# A minibinder against an IrrE N-terminal-like protein

The target, an IrrE N-terminal-like domain-containing protein from Limosilactobacillus: MDVHNIVKQLNISVHYIDMEKPGYATISADKQLKFVFVSNRYPARVQKVTLIHELEHIAKQSGQTALYNATVSARLKMESEINRCVVYELVDDYIKHTGIEPENINYVDFMQLNYISSDYELVVKKTIKNYK

The starting binder, 87 residues long: SLKEKIRKLAQKILEESGGGEQTEEEIEEILEKLREDLEEIASGASEEEQEFLDELFDVIVLLKEEVGKLSAKTIVEILEDAVDKFQ

The predicted pose of the binder on its target:
């Protein structure tokens, strides 16, 4: 089940807007209105990760076990796509889109925003440190 | 109908905004007018419709508080998406 189908089945409105936070979600008290806002200030992978993260929370809160499992599968698939070359590209994309100086990047936050497993922690740290 | 009234309100917001970026003061004015217009629509509406309109305004206010920078276009998109989902 792809991300687009999960959005449809949860009846969520997704909007890409200019904001500092990577994402923001809100659900009305009667649960008729479900909105996910994704920041357009981040690279495409971060935007996709952000959307999946918000969908996971909404599916879990709604007791939608099948859709929750689909979001977990989407996350695991994205984690499986990571290798050393991809890490280099993701660091470059992140710095170029956000303008954050490499020395100010929190590597834990960066790994979470890109669905990079802890197996790549050393590679991420070295890539950021050596960025030029 | 509620959908027609909200779509007219969304159109009014777009026309009055001029389609460009808004200052924070302009957005605050838009939100105040929106609050007043939604209250007027709610006065003639069912209890279920009144609750929906209250929740809709709350979504917009919470978004503005969270992101700080909001556009008339985003407000209009939220209004239109919400009414499309209302039963």
């Amino acid at each position: 089940m792809d991300v687009h189908n999960i959005v449809k089945q949860l009846n969520i409105s997704v909007h890409y807007i200019d904001m500092e936070k990577p994402g923001y979600a809100t659900i009305s008290a009667d649960k008729q209105l479900k909105f996910v806002f994704v920041s357009n200030r981040y690279p495409a992978r971060v935007q996709k990760v952000t959307l999946i993260h918000e969908l996971e929370h909404i599916a879990k809160q709604s007791g939608q076990t099948a859709l929750y499992n689909a979001t977990v599968s989407a996350r695991l698939k994205m984690e499986s796509e990571i290798n050393r070359c991809v890490v280099y590209e993701l660091v470059d994309d992140y710095i170029k889109h956000t303008g954050i100086e490499p020395e100010n990047i929190n590597y834990v936050d960066f790994m979470q925003l890109n669905y990079i497993s802890s197996d790549y922690e050393l590679v991420v740290k070295k890539t950021i440190k050596n960025y030029k | 109908s509620l959908k027609e009234k909200i779509r007219k309100l969304a159109q009014k917001i777009l026309e009055e905004s001029g389609g460009g970026e808004q200052t924070e003061e302009e957005i605050e004015e838009i939100l105040e007018k929106l609050r007043e217009d939604l209250e007027e629509i709610a006065s003639g509406a069912s209890e279920e419709e009144q609750e929906f309109l209250d929740e809709l305004f709350d979504v917009i206010v919470l978004l503005k508080e969270e992101v700080g920078k909001l556009s008339a276009k985003t407000i209009v998109e939220i209004l239109e998406d919400a009414v499309d989902k209302f039963q």

The site comprised target strands bearing Ser13, His15, Tyr24, Thr26, Phe35 and Phe37, with loops bearing Asn11, Asp18 to Lys21, and Ser28 to Leu33. The binder faced it with helices 3 and 4. All structures were computed, and each change in binding reflects how a structure prediction model rated the interface, with nothing measured. Mutated positions below are always the binder's.

## Helix 3 and the loop after it

Round 1 changed glutamate 55 to asparagine. Glu55 had rested against the target's Ser28 and hydrogen-bonded to the backbone of Ala29. Predicted binding moved upward, making this the current lead. Asn55 bonded to the target's Leu33 backbone and met Phe35, while the binder's Leu56, Val59 and Leu62 gained aromatic contacts and Leu63 lost its own. A shorter, neutral side chain probably let the helix settle differently against the strands.

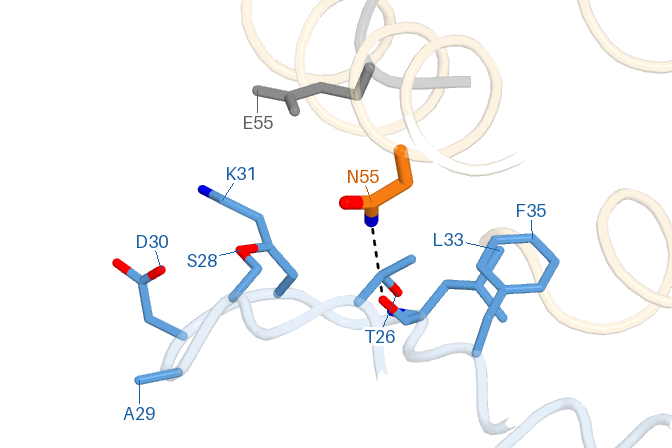
Glutamate 55 to asparagine, with the old side chain gray, the new one orange, and target residues including Ser28, Ala29, Leu33 and Phe35 blue. Here and below, any dashes link polar atoms that lie close in one sampled model; some don't hold up in repeat predictions, and the text doesn't count them.

Round 2 changed lysine 69 to leucine. Lys69 had lain against the target's Asp18 and bonded to it through its own backbone. With this mutation, modelled affinity slipped, and the lead stood. Leu69 kept both contacts, so they did not explain the decline; losing a positive charge near the aspartate may have mattered.

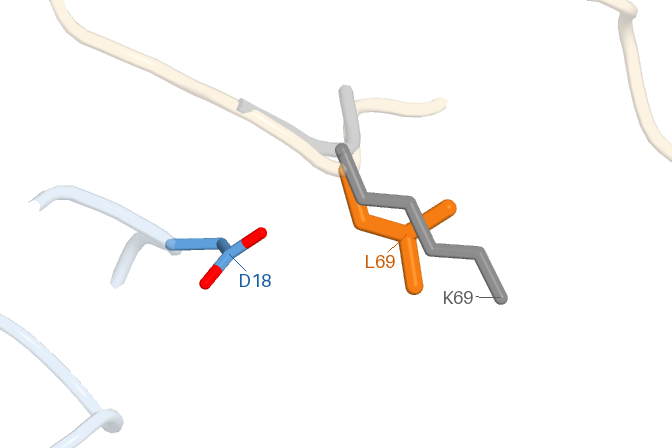
Lysine 69 to leucine beside the target's Asp18.

Round 3 changed leucine 56 to phenylalanine, at a position touching the target's Phe35. With the ring in place, predicted binding fell sharply. The model found no reliable pose, perhaps because the larger side chain did not fit.

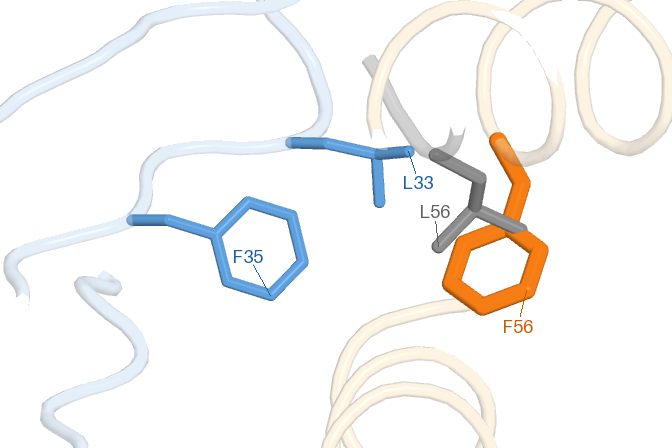
Leucine 56 to phenylalanine near the target's Leu33 and Phe35.

## Across both helices

Round 4 combined phenylalanine 52 to valine, asparagine 55 to methionine, glutamate 66 to glutamine and lysine 85 to leucine. Phe52, Asn55 and Lys85 had all contacted the target's Leu33, while Glu66 only grazed the loop around Lys21. The predicted direction was steeply downward, with no trustworthy pose. Methionine could not reproduce the side-chain hydrogen bond of Asn55, but no single mutation could be blamed.

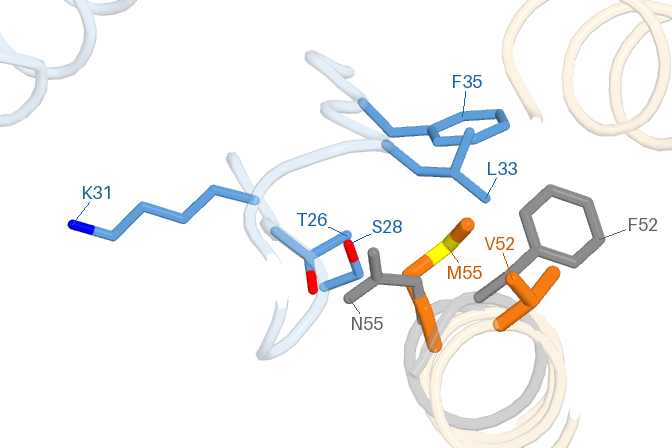
Asparagine 55 to methionine and phenylalanine 52 to valine near the target's Thr26, Leu33 and Phe35.

Round 5 combined glutamate 51 to tyrosine, valine 59 to leucine, lysine 69 to threonine and lysine 85 to leucine. Glu51 had lacked a steady partner; Val59 had met the target's Phe35 and Phe37, Lys69 its Asp18, and Lys85 its Asn11 to Ser13 and Leu33. Computed affinity slipped badly, and placement became uncertain. Crowding at position 59 was one possible cause.

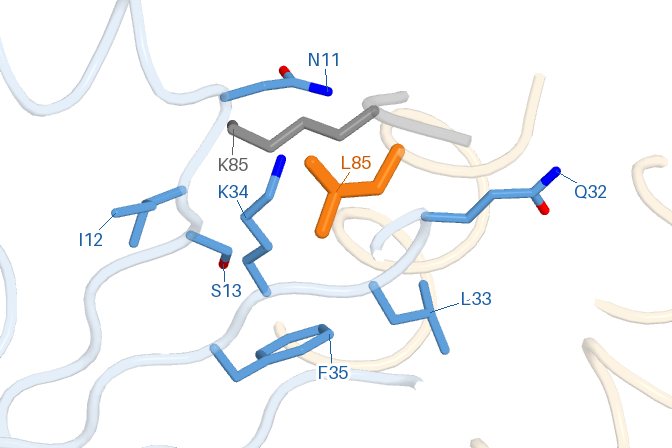
Lysine 85 to leucine near the target's Asn11, Ser13 and Leu33.

Round 6 combined leucine 62 to lysine, valine 67 to phenylalanine, glutamate 77 to tyrosine and lysine 85 to glutamate. Leu62 had sat against the target's Tyr24 and Phe37, Val67 against Ile17, and Lys85 by Asn11 and Leu33; Glu77 had brushed His15. With these in place, expected binding fell far, leaving no dependable pose. Putting a charge into the aromatic patch may have contributed.

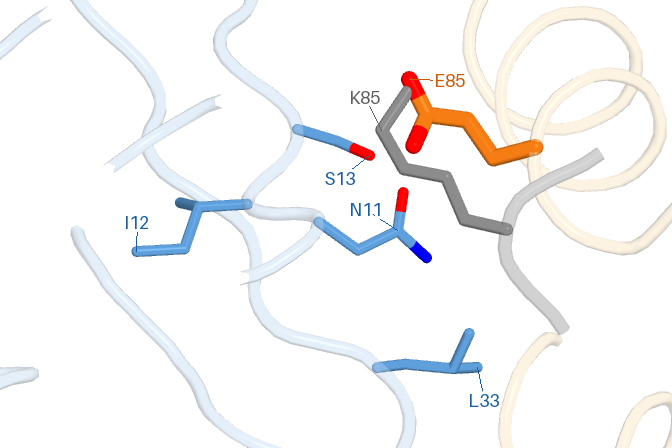
Lysine 85 to glutamate beside the target's Asn11, Ser13 and Leu33.

## The strand face and its edges

Round 7 changed isoleucine 78 to leucine. Ile78 had nestled against the target's His15, Phe35 and Phe37. Predicted binding went strongly downward. Leu78 reached the same three residues, although the binder's Asn55 lost touch with Phe35. So small a change in contacts hardly explained the result; isoleucine's exact shape may have mattered.

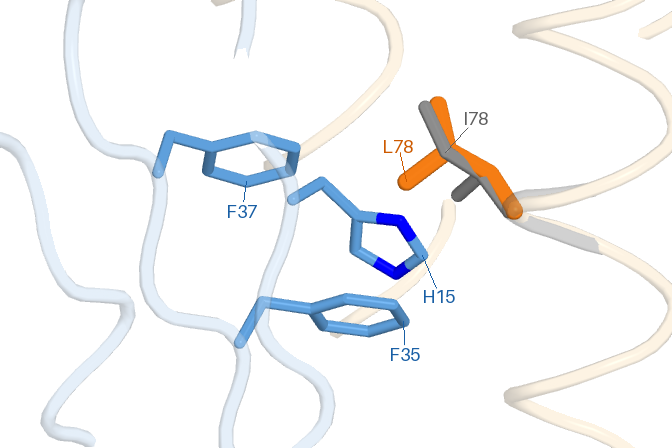
Isoleucine 78 to leucine against the target's His15, Phe35 and Phe37.

Round 8 combined aspartate 54 to asparagine, leucine 63 to methionine, leucine 70 to phenylalanine and aspartate 81 to threonine. Only Asp81 had held a steady contact, a hydrogen bond to the target's Ser13. Modelled affinity climbed, and this became the current lead.

Thr81 kept that bond and added packing against the target's Phe35. Asn54 met Ser28 and bonded to the Ala29 backbone, while Met63 and Phe70 found no steady partner. The binder's Glu51 gained backbone bonds to the target's Ala29 and Asp30, though some packing elsewhere was lost. Removing two negative charges plausibly eased the approach to the acidic loop and the aromatic face, but no mutation was tested alone.

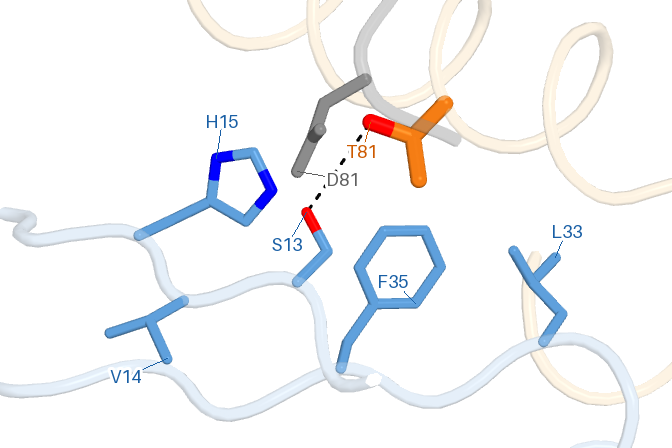
Aspartate 81 to threonine near the target's Ser13, His15 and Phe35.

Round 9 combined asparagine 54 to glutamine, aspartate 58 to tyrosine, lysine 69 to glycine and glutamate 77 to lysine. The first three had bonded to the target's Ala29, Thr26 and Asp18, respectively, and Glu77 had skimmed His15. With these in place, predicted binding fell heavily. The binder shifted, Gln54 and Tyr58 held no steady contacts, and Glu51 lost its backbone bonds. Shorter polar side chains may have suited this edge better.

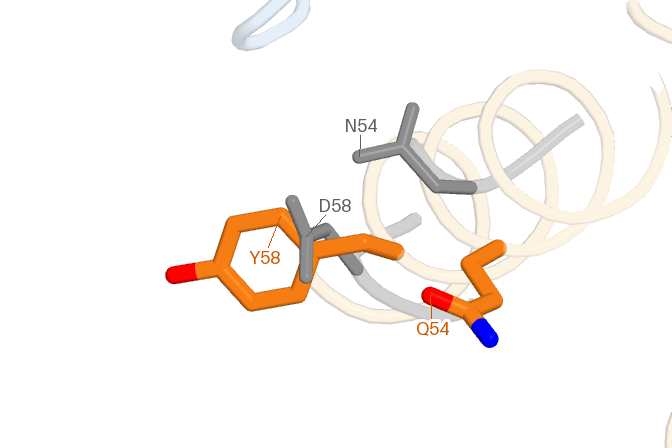
Asparagine 54 to glutamine and aspartate 58 to tyrosine, with the old binder laid onto the new pose and no target residue close enough to draw.

## Helix 4

Round 10 changed isoleucine 78 to threonine, at the contact with the target's Phe35 and Phe37. Computed binding headed sharply downward, without a credible pose. Threonine branches like isoleucine but is smaller and polar, so branching alone seemed insufficient.

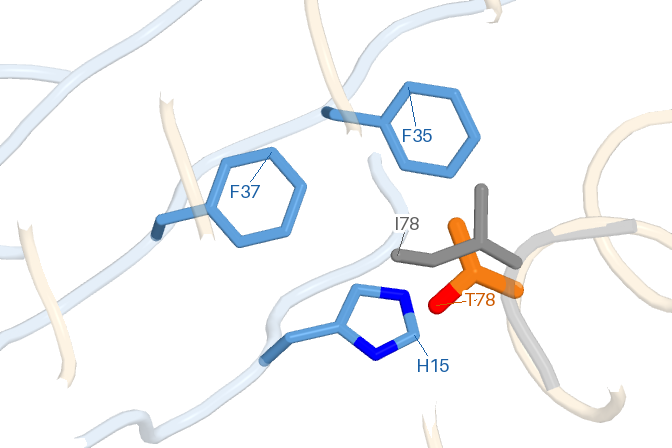
Isoleucine 78 to threonine, laid onto the earlier pose near the target's His15, Phe35 and Phe37.

Round 11 changed isoleucine 78 to glutamine, facing those same rings. Predicted affinity slipped severely, and the model could not place the binder with confidence. An amide probably found little to bond with there. Taken with leucine and threonine, this suggested a need for both nonpolar character and precise shape.

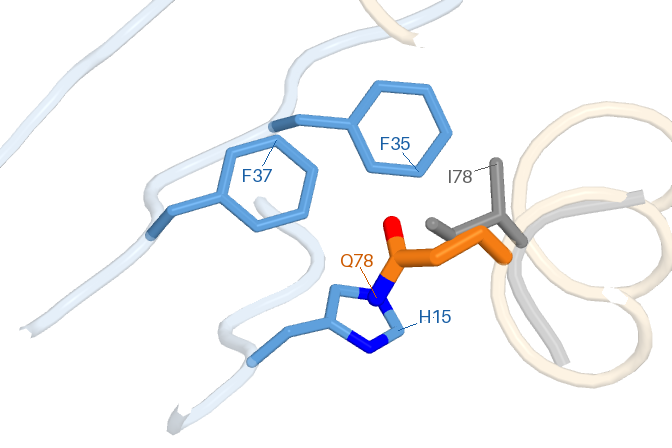
Isoleucine 78 to glutamine, laid onto the earlier pose beside the target's His15, Phe35 and Phe37.

Round 12 changed lysine 85 to arginine. Lys85 had bonded to the target's Asn11 and leaned on Leu33. With arginine in place, modelled binding fell steeply. Arg85 reached both residues, bonding to the Asn11 backbone, and the binder's Lys69 gained a salt bridge to the target's Asp18. However, Glu51 lost its hold on Ala29 and Asp30. The bulkier tip may have nudged the binder, so charge alone seemed not to be enough.

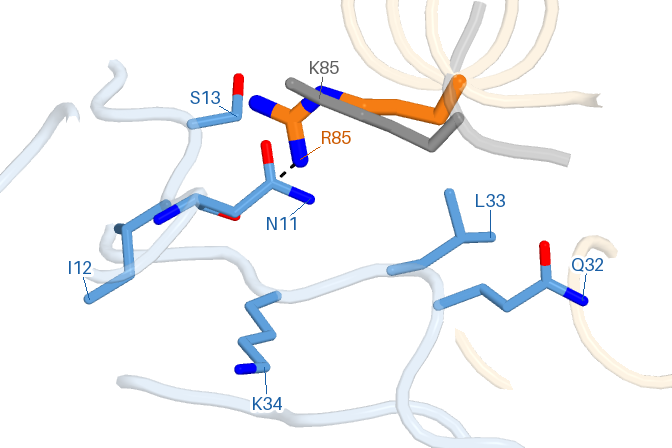
Lysine 85 to arginine near the target's Asn11 and Leu33.

## The aromatic patch and the rim

Round 13 combined glutamate 51 to leucine, leucine 62 to alanine, valine 67 to alanine and threonine 74 to alanine. Glu51 had bonded to the target's Ala29 and Asp30, and Leu62 had covered Met19, Tyr24 and Phe37; the other two had just brushed Ile17. The predicted direction was far downward. In a shifted pose, Ala74 met the target's Ile17, but Leu51 lost steady contact and Ala62 scarcely reached Tyr24. Lost hydrophobic packing probably contributed.

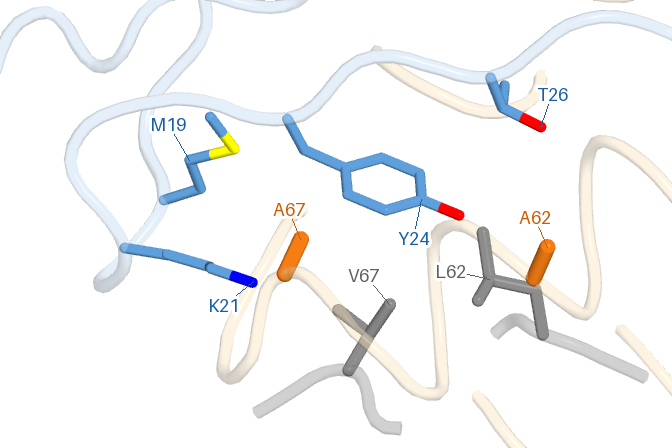
Leucine 62 to alanine and valine 67 to alanine near the target's Met19, Lys21 and Tyr24, with the old binder laid onto the new pose.

Round 14 combined glutamate 66 to phenylalanine, isoleucine 78 to arginine, lysine 85 to glutamate and phenylalanine 86 to leucine. Glu66 had formed a salt bridge with the target's Lys21, Ile78 had met Phe35 and Phe37, Lys85 had bonded to Asn11, and Phe86 had grazed Gln32. Expected affinity slipped a long way, and no convincing pose emerged. Arg78 was a plausible culprit, given the earlier substitutions there.

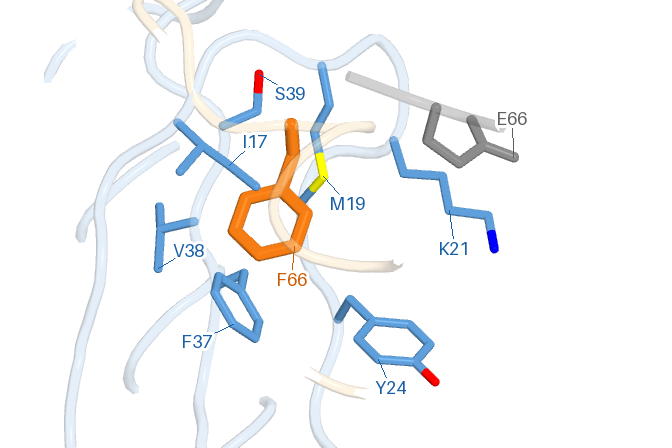
Glutamate 66 to phenylalanine, laid onto the earlier pose near the target's Met19, Lys21 and Tyr24.

Round 15 combined lysine 69 to glutamate, glutamate 77 to tyrosine, threonine 81 to serine and glutamine 87 to serine. Lys69, Thr81 and Gln87 had bonded to the target's Asp18, Ser13 and Gln32, respectively, while Glu77 had hardly reached His15. With these in place, predicted binding fell greatly. The pose moved, bringing Tyr77 and Ser81 against the target's His15. Glu69 paired with the target's Arg41 but lay near Asp18, and Glu51 lost its backbone bonds and sat close to Asp30. Repulsion may have outweighed the new contacts.

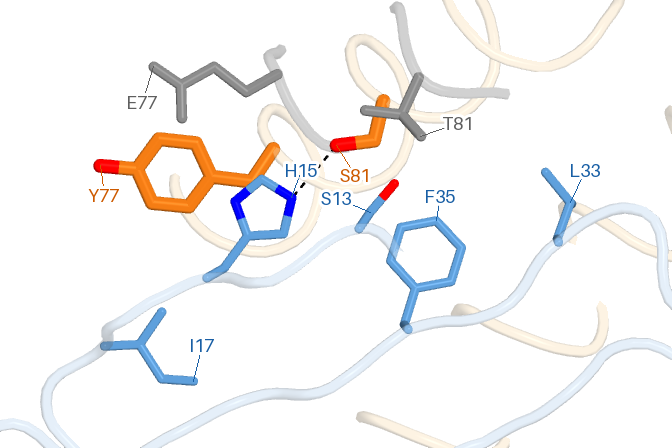
Threonine 81 to serine and glutamate 77 to tyrosine near the target's Ser13, His15, Ile17 and Phe35.

Round 16 combined leucine 62 to phenylalanine, glutamate 66 to phenylalanine, lysine 69 to tyrosine and glutamine 87 to asparagine. The old residues had contacted, in turn, the target's patch around Tyr24, its Lys21, its Asp18 and its Gln32. Computed binding turned sharply downward, with no secure pose. Three new rings may have crowded this end while removing a salt bridge.

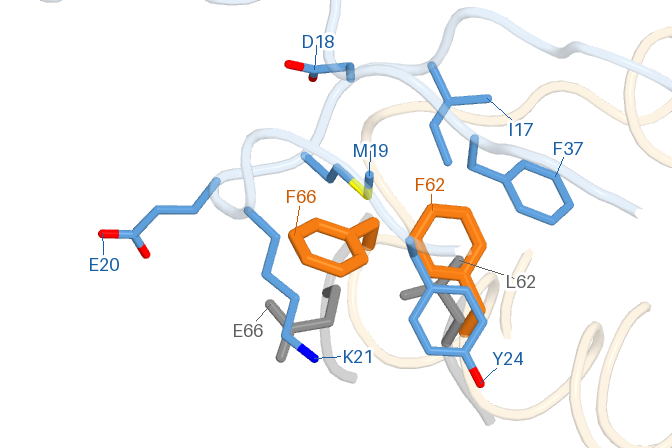
Leucine 62 to phenylalanine and glutamate 66 to phenylalanine, laid onto the earlier pose near the target's Met19, Lys21, Tyr24 and Phe37.

## What this target wants

The best design came from round 8 and carried Asn54, Asn55, Met63, Phe70 and Thr81. Its interface was confidently modelled, and its predicted binding far exceeded that of the start.

Its sequence: SLKEKIRKLAQKILEESGGGEQTEEEIEEILEKLREDLEEIASGASEEEQEFLNNLFDVIVLMKEEVGKFSAKTIVEILETAVDKFQ

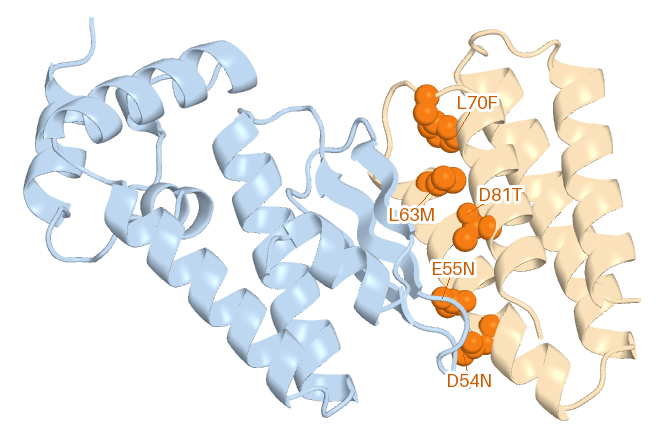
The whole final complex, with the target pale blue, the binder pale orange and side chains that differ from the start as orange spheres.

The predictions favored closely fitted aliphatic side chains, the binder's Leu56, Val59, Leu62 and Ile78, over the target's Phe35, Phe37 and Tyr24. Single mutations supported this directly at positions 56 and 78.

Around that core they favored compact polar residues: Asn54 and Asn55 bonding to the target's backbone, Asp58 to its Thr26, and Thr81 to its Ser13. Of these, only Asn55 was shown to help on its own. At the rim, the best design kept Glu51's backbone against the target's Ala29 and Asp30, Glu66 by its Lys21, Lys69 by its Asp18, and Lys85 by its Asn11.

The predictions argued against extra bulk at 56, polar or reshaped side chains at 78, leucine at 69 and even arginine at 85. More tentatively, they disfavored acidic side chains close to the target's Asp18 and Asp30.